Designing a minibinder for a bacterial pleckstrin homology domain

How can a small helical protein cover exposed aromatic and aliphatic side chains while also accommodating the charged groups among them? That is the problem posed by this site on a bacterial pleckstrin homology domain-containing protein from Bacillales, where strands and loops present phenylalanines and a tryptophan alongside arginines and acidic residues.

Target sequence: MSRSVEFTKDMLILHLTGLTSVGALRRRVEIPYTEIIQASVSDFKLSMFQFRVGTSIADVREGRFLIDGHWCFISYENHNDVVVLELRDHEFKQVVFQIENPVETERLIAEHRLEYIKNRGMQQ

Starting binder, 68 residues long: QELPITEETVREMVANFKEDLKYLEENGGKTEEPEALAAEALANFSEMLEKMGEPPEYRELFERLLRQ

A model of the two together, with the target as the first chain:
């Protein structure tokens, strides 16, 4: 598995392994649930000439990309049906990744984020 | 807080742009000239520096590396 997601009490962790982590020059991205504005599944095609620190070959995108003056973390071999996270207060404005079950992953992200918010509200 | 632009980042971006130009040349980019693409890249990079509030001096480094 080149990519996997881990859910903790307060954050989503994207893990990269093998050639994916080498191409991206990074092994994990930590994303607190409070920093997630929106999670979706969509196509995320990049133009050929995108400034980057990482890999861009054919449809493969791995690493940090400058998009409209912001750093985005991108990890996919195919731009179709990828998970897209819009973030606030994070080193990346977007985190975009391919994963085996993107719709299920989107659902789990929403579920864990809601659970986190509910648990904070119950502690009031 | 977004990551800053550094000299290392600029060098990586230019190297990657040159690889992209080579890929385009090898795969039949007939309608676009390398000099025009380089000029566009420099303009876009300069705009990115401004949007990010990064030192405009990185534009000069970018341009110098493009010419190598």
């Amino acid at each position: 598995m080149s990519r996997s997601v881990e859910f903790t009490k307060d954050m989503l962790i994207l893990h990269l392994t093998g050639l994916t982590s080498v191409g991206a020059l990074r092994r994990r991205v930590e994303i607190p649930y409070t920093e997630i504005i929106q999670a979706s599944v969509s196509d995320f095609k990049l133009s050929m000439f995108q400034f980057r620190v990482g890999t861009s070959i054919a449809d493969v995108r791995e690493g940090r990309f400058l998009i409209d003056g912001h750093w985005c973390f991108i990890s996919y071999e195919n731009h179709n049906d990828v998970v897209v996270l819009e973030l606030r207060d994070h080193e990346f404005k977007q985190v975009v990744f391919q994963i085996e079950n993107p719709v299920e992953t989107e659902r789990l992200i929403a579920e864990h984020r809601l659970e986190y918010i509910k648990n904070r509200g119950m502690q009031q | 807080q977004e990551l800053p632009i550094t000299e290392e980042t600029v060098r990586e971006m230019v190297a990657n742009f040159k690889e992209d130009l080579k890929y385009l040349e090898e795969n039949g980019g007939k309608t676009e000239e390398p000099e025009a693409l380089a000029a566009e890249a420099l303009a876009n990079f300069s705009e990115m520096l401004e949007k990010m509030g990064e030192p405009p001096e990185y534009r000069e480094l970018f341009e110098r590396l493009l010419r190598q």

All structures and binding outcomes here are computational estimates, and none has been measured.

In the starting model, the binder's opening loop meets target R64, H70 and W71. Helix 1 runs from target W71 past V53, R52 and F51 to M48 and F49, while helices 2 and 3 also reach target F51. Each variant makes one replacement in the working design, the best binder so far, and is compared with it.

1. Problem: If the working design acquires E12→Y in helix 1, which way does binding move? Solution: Downward, the prediction says. Binder E12 rests against target V53, whereas the tyrosine variant cannot be placed reliably on the target. An aromatic ring might seem a good partner for valine, but it may be too bulky here. E12 stays.

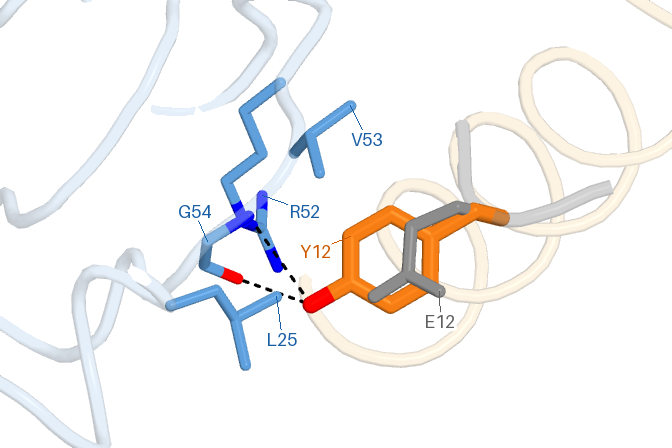
E12→Y is shown with the old side chain in gray, the new one in orange, and target L25, R52, V53 and G54 in blue. The close-ups each come from a single predicted structure, whose polar contacts are dashed; only those that persist from model to model count as bonds in the text.

2. Problem: Does T9→D in helix 1 improve binding? Solution: Yes, predicted binding improves. Binder T9 lies against target W71. Aspartate keeps that contact, adds target V53 and forms a salt bridge with target R64, a charge pairing that plausibly drives the gain. Elsewhere, binder E2 gains a hydrogen bond to the backbone of target W71, binder L3 meets target E91, and binder M48 meets target L66. D9 joins the working design.

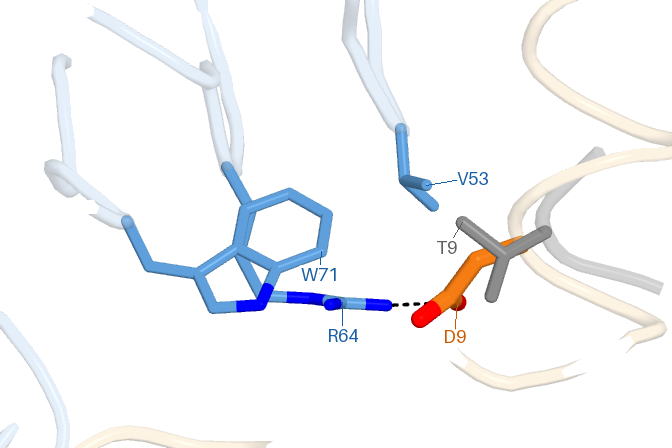
T9→D is shown with target V53, R64 and W71.

3. Problem: Does F45→R in helix 2 make the binder hold the target better? Solution: No, it is predicted to bind far worse. Binder F45 sits against target F51, and with arginine no dependable complex emerges. The likely cost is putting a charge where two nonpolar rings meet. F45 is kept.

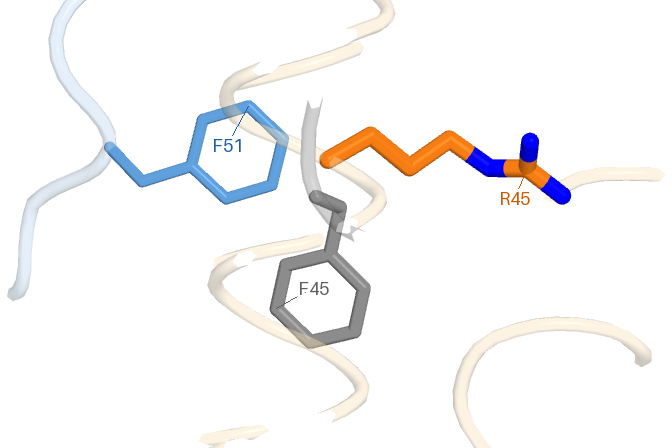
F45→R is shown beside target F51.

4. Problem: What does D9→N in helix 1 do to binding? Solution: It greatly weakens predicted binding. Binder D9 touches target V53 and W71 and pairs with target R64, while the asparagine variant has no clear binding position. Asparagine is nearly the same size but neutral, which suggests that the charge is what makes aspartate valuable here. D9 remains.

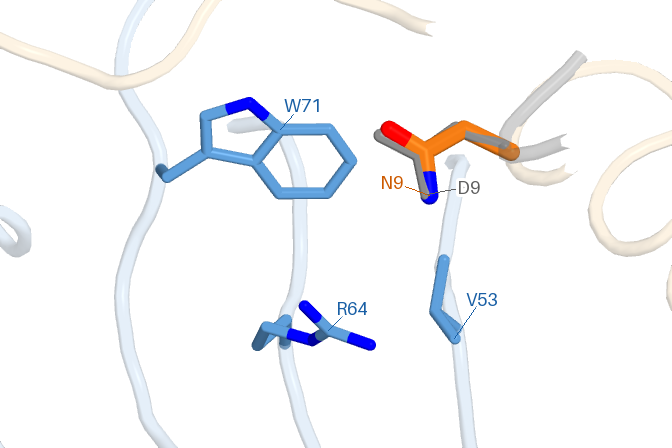
D9→N appears with target V53, R64 and W71.

5. Problem: Is M52→L in helix 2 affinity-enhancing, affinity-reducing or neutral? Solution: Affinity-reducing, as modelled. Binder M52 nestles against target L66 and G69, and with leucine the placement of the binder becomes uncertain. Both side chains are hydrophobic, so the difference may lie in methionine's longer, more flexible reach. M52 is retained.

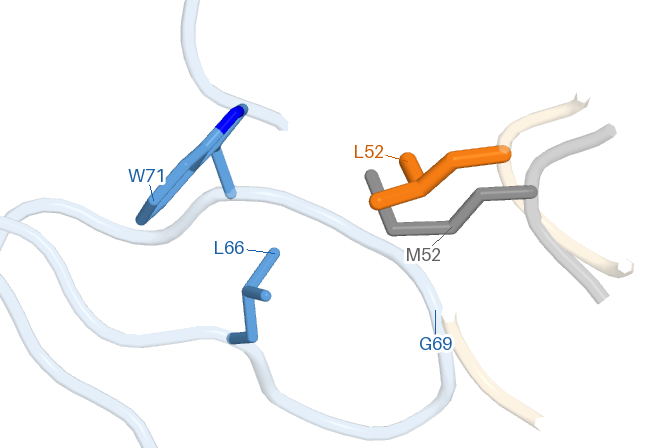
M52→L is drawn with target L66, G69 and W71.

6. Problem: What is the net effect of L3→R in the opening loop? Solution: A net loss in computed binding. Binder L3 leans on target E91 and makes a backbone hydrogen bond to target W71. Arginine keeps the hydrogen bond, loses the E91 contact and brings its positive charge close to target R64. Repulsion between the two arginines is a reasonable explanation. L3 stays.

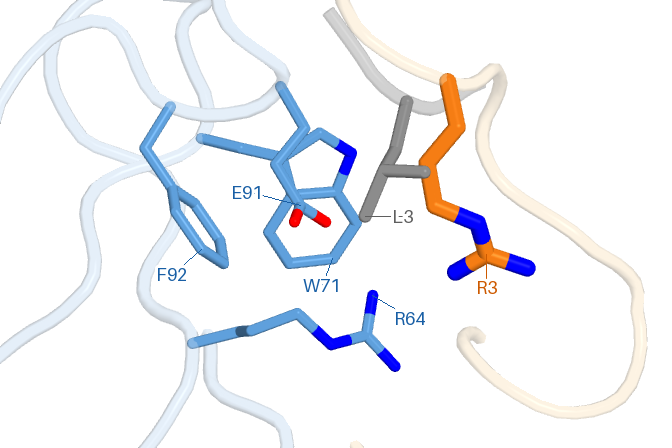
L3→R is shown among target R64, W71, E91 and F92.

7. Problem: Suppose the working design takes on P34→S in helix 2. Which way does binding move? Solution: Upward, according to the prediction. Neither residue keeps a consistent contact with the target, so the effect appears indirect. Binder L37 now reaches target F49 and binder A41 reaches target F51, while binder L21 draws back from target F49. Removing proline's backbone constraint may let helix 2 settle differently. S34 is carried forward.

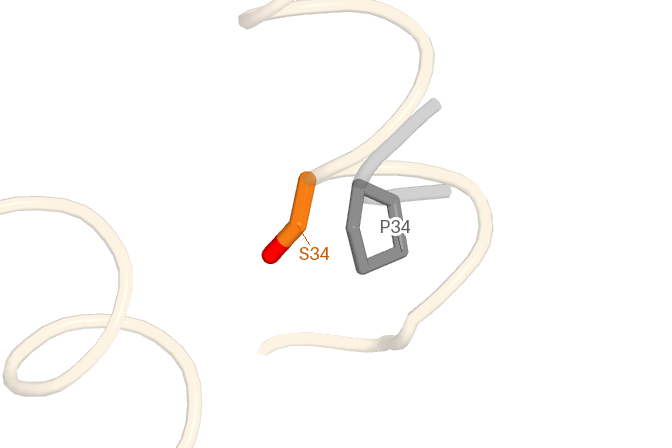
P34→S is shown with no target residue near enough to draw.

8. Problem: Does E2→L in the opening loop improve binding? Solution: No, it makes predicted binding worse. Binder E2 lies against target H70 and W71, hydrogen bonding to H70 and to the backbone of W71. Leucine only grazes target H70 and the stretch from H90 to K93. Binder L3 and P4 gain contacts with target W71, and binder M13 trades target L66 for R52, but these apparently fail to repay the lost hydrogen bonds. E2 is kept.

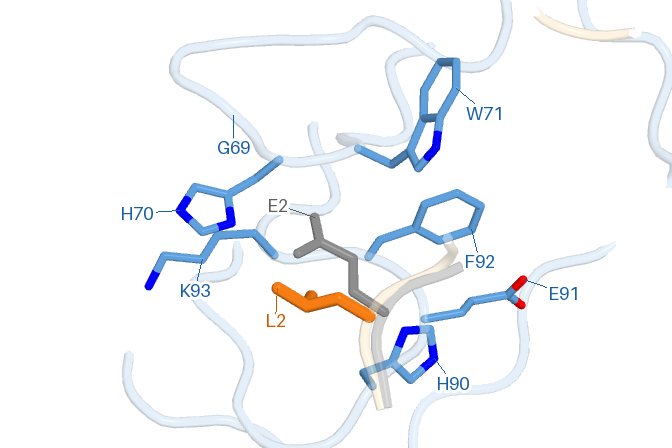
E2→L appears with target G69, H70, W71 and H90 through K93.

9. Problem: Does A41→L in helix 2 give a tighter binder? Solution: No, binding is expected to be far worse. Binder A41 fits against target F51, and the leucine variant yields no trustworthy bound arrangement. A larger hydrophobic group helps only when there is room, and this spot probably has little to spare beyond a methyl group. A41 remains.

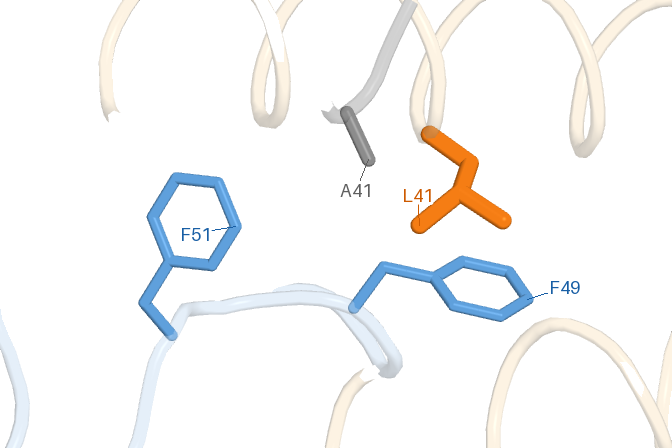
The A41→L variant is laid onto the earlier design's pose, with target F49 and F51.

10. Problem: What does L21→P in helix 1 do to binding? Solution: It weakens binding in the model. Binder L21 only brushes target F49, and proline makes no lasting contact. Binder F17 and K22 gain contacts with target M48, as does binder E40 with target F49. However, binder D20 loses its salt bridge to target R52, and binder E2 and L3 lose their packing against target W71 and E91, respectively. Proline may distort the helix and so shift distant contacts. L21 stays.

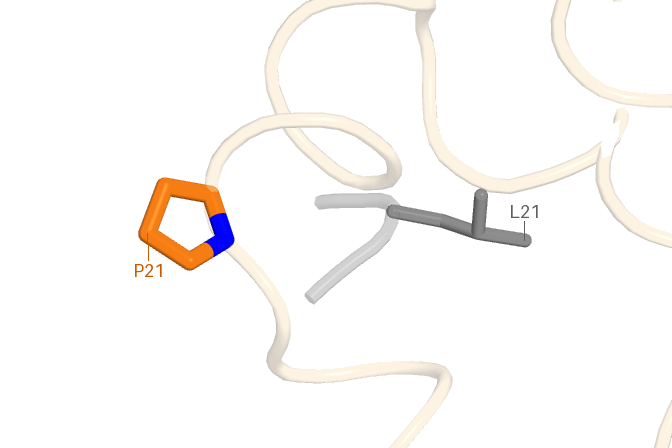
L21→P is shown with the old binder laid onto the new pose and no target residue close enough to draw.

11. Problem: Should D20→L in helix 1 be classed as affinity-enhancing, affinity-reducing or neutral? Solution: Strongly affinity-reducing, by prediction. Binder D20 touches target M48 and F49 and forms a salt bridge with target R52. With leucine, the model finds no convincing way to seat the binder. Leucine could suit the two nonpolar neighbours, but it cannot pair with arginine, which seems to matter more. D20 is retained.

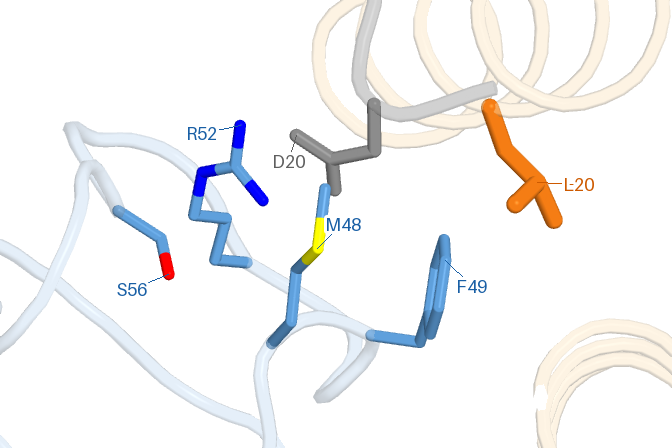
The D20→L variant is laid onto the earlier design's pose, with target M48, F49, R52 and S56.

12. Problem: What is the net effect of N44→E in helix 2? Solution: A net loss in predicted binding. Both side chains lie against target F51, and binder L3 even gains packing against target W71. The contacts do not explain this result. N44 is kept.

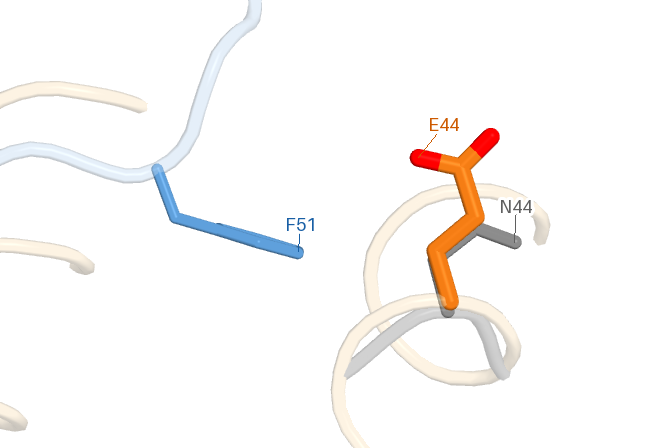
N44→E is drawn beside target F51.

13. Problem: If the working design, now carrying S34, acquires F45→R, where does binding go? Solution: Sharply downward, the model predicts. Binder F45 in helix 2 still meets target F51, and arginine again leaves the complex unresolved. The added contacts of helix 2 apparently do not make a charge acceptable here. F45 stays.

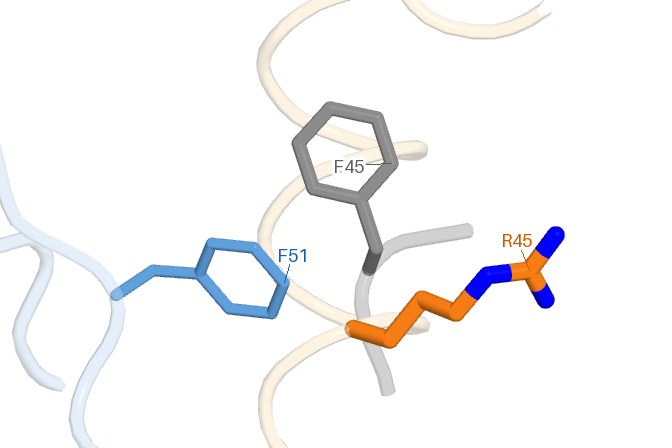
F45→R appears next to target F51.

14. Problem: Does D20→N in helix 1 improve binding? Solution: No, it makes computed binding much worse. Binder D20 contacts target M48, F49 and R52, whereas the variant has no reliable docked position. Asparagine preserves size and polarity yet suffers as leucine does, pointing to the salt bridge with target R52 as the important feature. D20 remains.

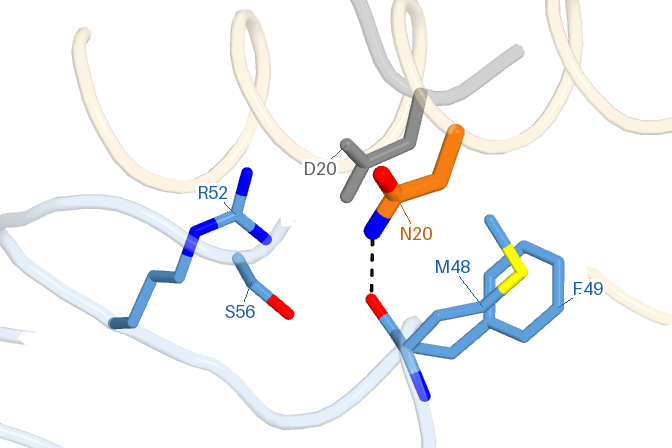
D20→N is shown with target M48, F49, R52 and S56.

15. Problem: Does M13→I in helix 1 help the binder hold the target? Solution: Yes, predicted binding rises by a large margin. Binder M13 touches target F51, V53, L66 and W71, while isoleucine sits against target F51 and R52. Binder L3 now nestles against target W71 and F92, and binder P4 gains a backbone hydrogen bond to target W71. The shorter, branched side chain may leave room for the opening loop to settle around that tryptophan. I13 enters the working design.

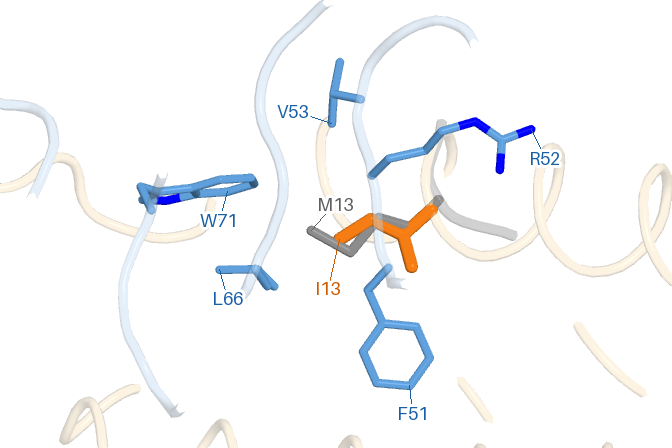
M13→I is shown among target F51, R52, V53, L66 and W71.

16. Problem: What does F45→T in helix 2 do to binding? Solution: It severely weakens modelled binding. Binder F45 presses against target F51, and the threonine variant cannot be positioned with any certainty. Since small, neutral threonine and long, charged arginine both fare badly, the position probably needs a large nonpolar side chain, perhaps for the binder's own fold as well. F45 is retained.

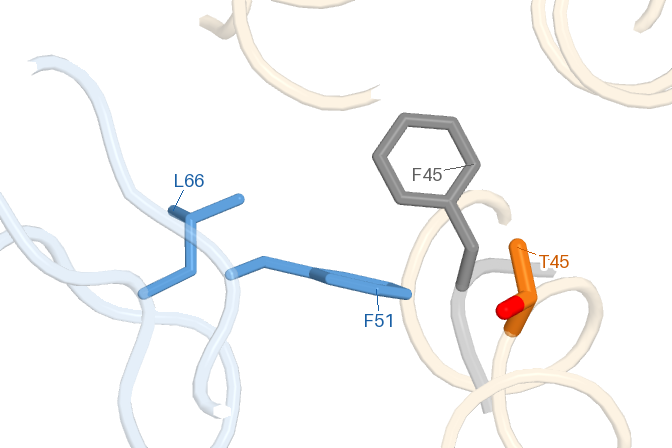
F45→T is drawn with target F51 and L66.

17. Problem: With I13 in place, is D20→N in helix 1 affinity-enhancing, affinity-reducing or neutral? Solution: Affinity-reducing, as computed. Binder D20 touches target F49 and pairs with target R52. Asparagine lies against target M48 and F49, and binder L21 regains target F49, but the salt bridge is gone. The loss is milder than in variant 14, perhaps because the interface with I13 better tolerates the missing charge. D20 stays.

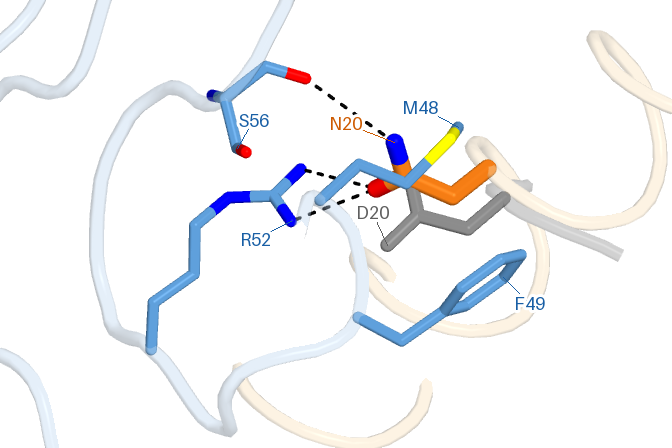
D20→N appears with target M48, F49, R52 and S56.

The best design overall is variant 15, which combines T9→D, P34→S and M13→I and is predicted to bind far better than the starting binder, with a confidently modelled interface.

Final sequence: QELPITEEDVREIVANFKEDLKYLEENGGKTEESEALAAEALANFSEMLEKMGEPPEYRELFERLLRQ

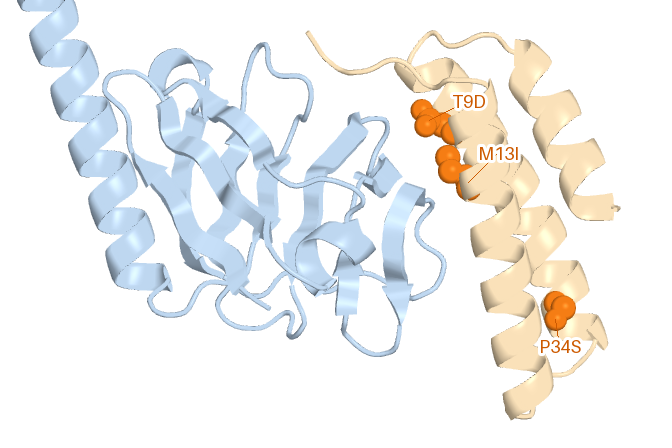
The whole final complex is shown with the target in pale blue, the binder in pale orange and the side chains that differ from the start as orange spheres.

For this target, the predictions favor a closely fitted, mostly nonpolar centre flanked by charge pairs. Binder I13, A41, N44, F45 and F62 gather around target F51, with a compact branched side chain preferred at 13, a small one at 41, a neutral amide at 44 and an aromatic ring at 45. Binder F17, L24 and L37 cover target F49, and flexible methionines at binder positions 48 and 52 cover target L66 and G69. Along helix 1, aspartates at 9 and 20 pair with target R64 and R52, respectively. In the opening loop, the models favor glutamate at 2 for hydrogen bonds to target H70 and W71, followed by a nonpolar leucine at 3. Away from the interface, serine is preferred to proline at binder position 34.

The predictions argue against neutralizing either aspartate, placing a positive charge near target R64, adding charge at binder positions 44 or 45, or putting proline at 21 in helix 1. They also discourage simply adding hydrophobic bulk, since tyrosine at 12 and leucine at 2, 20 or 41 all lower expected binding.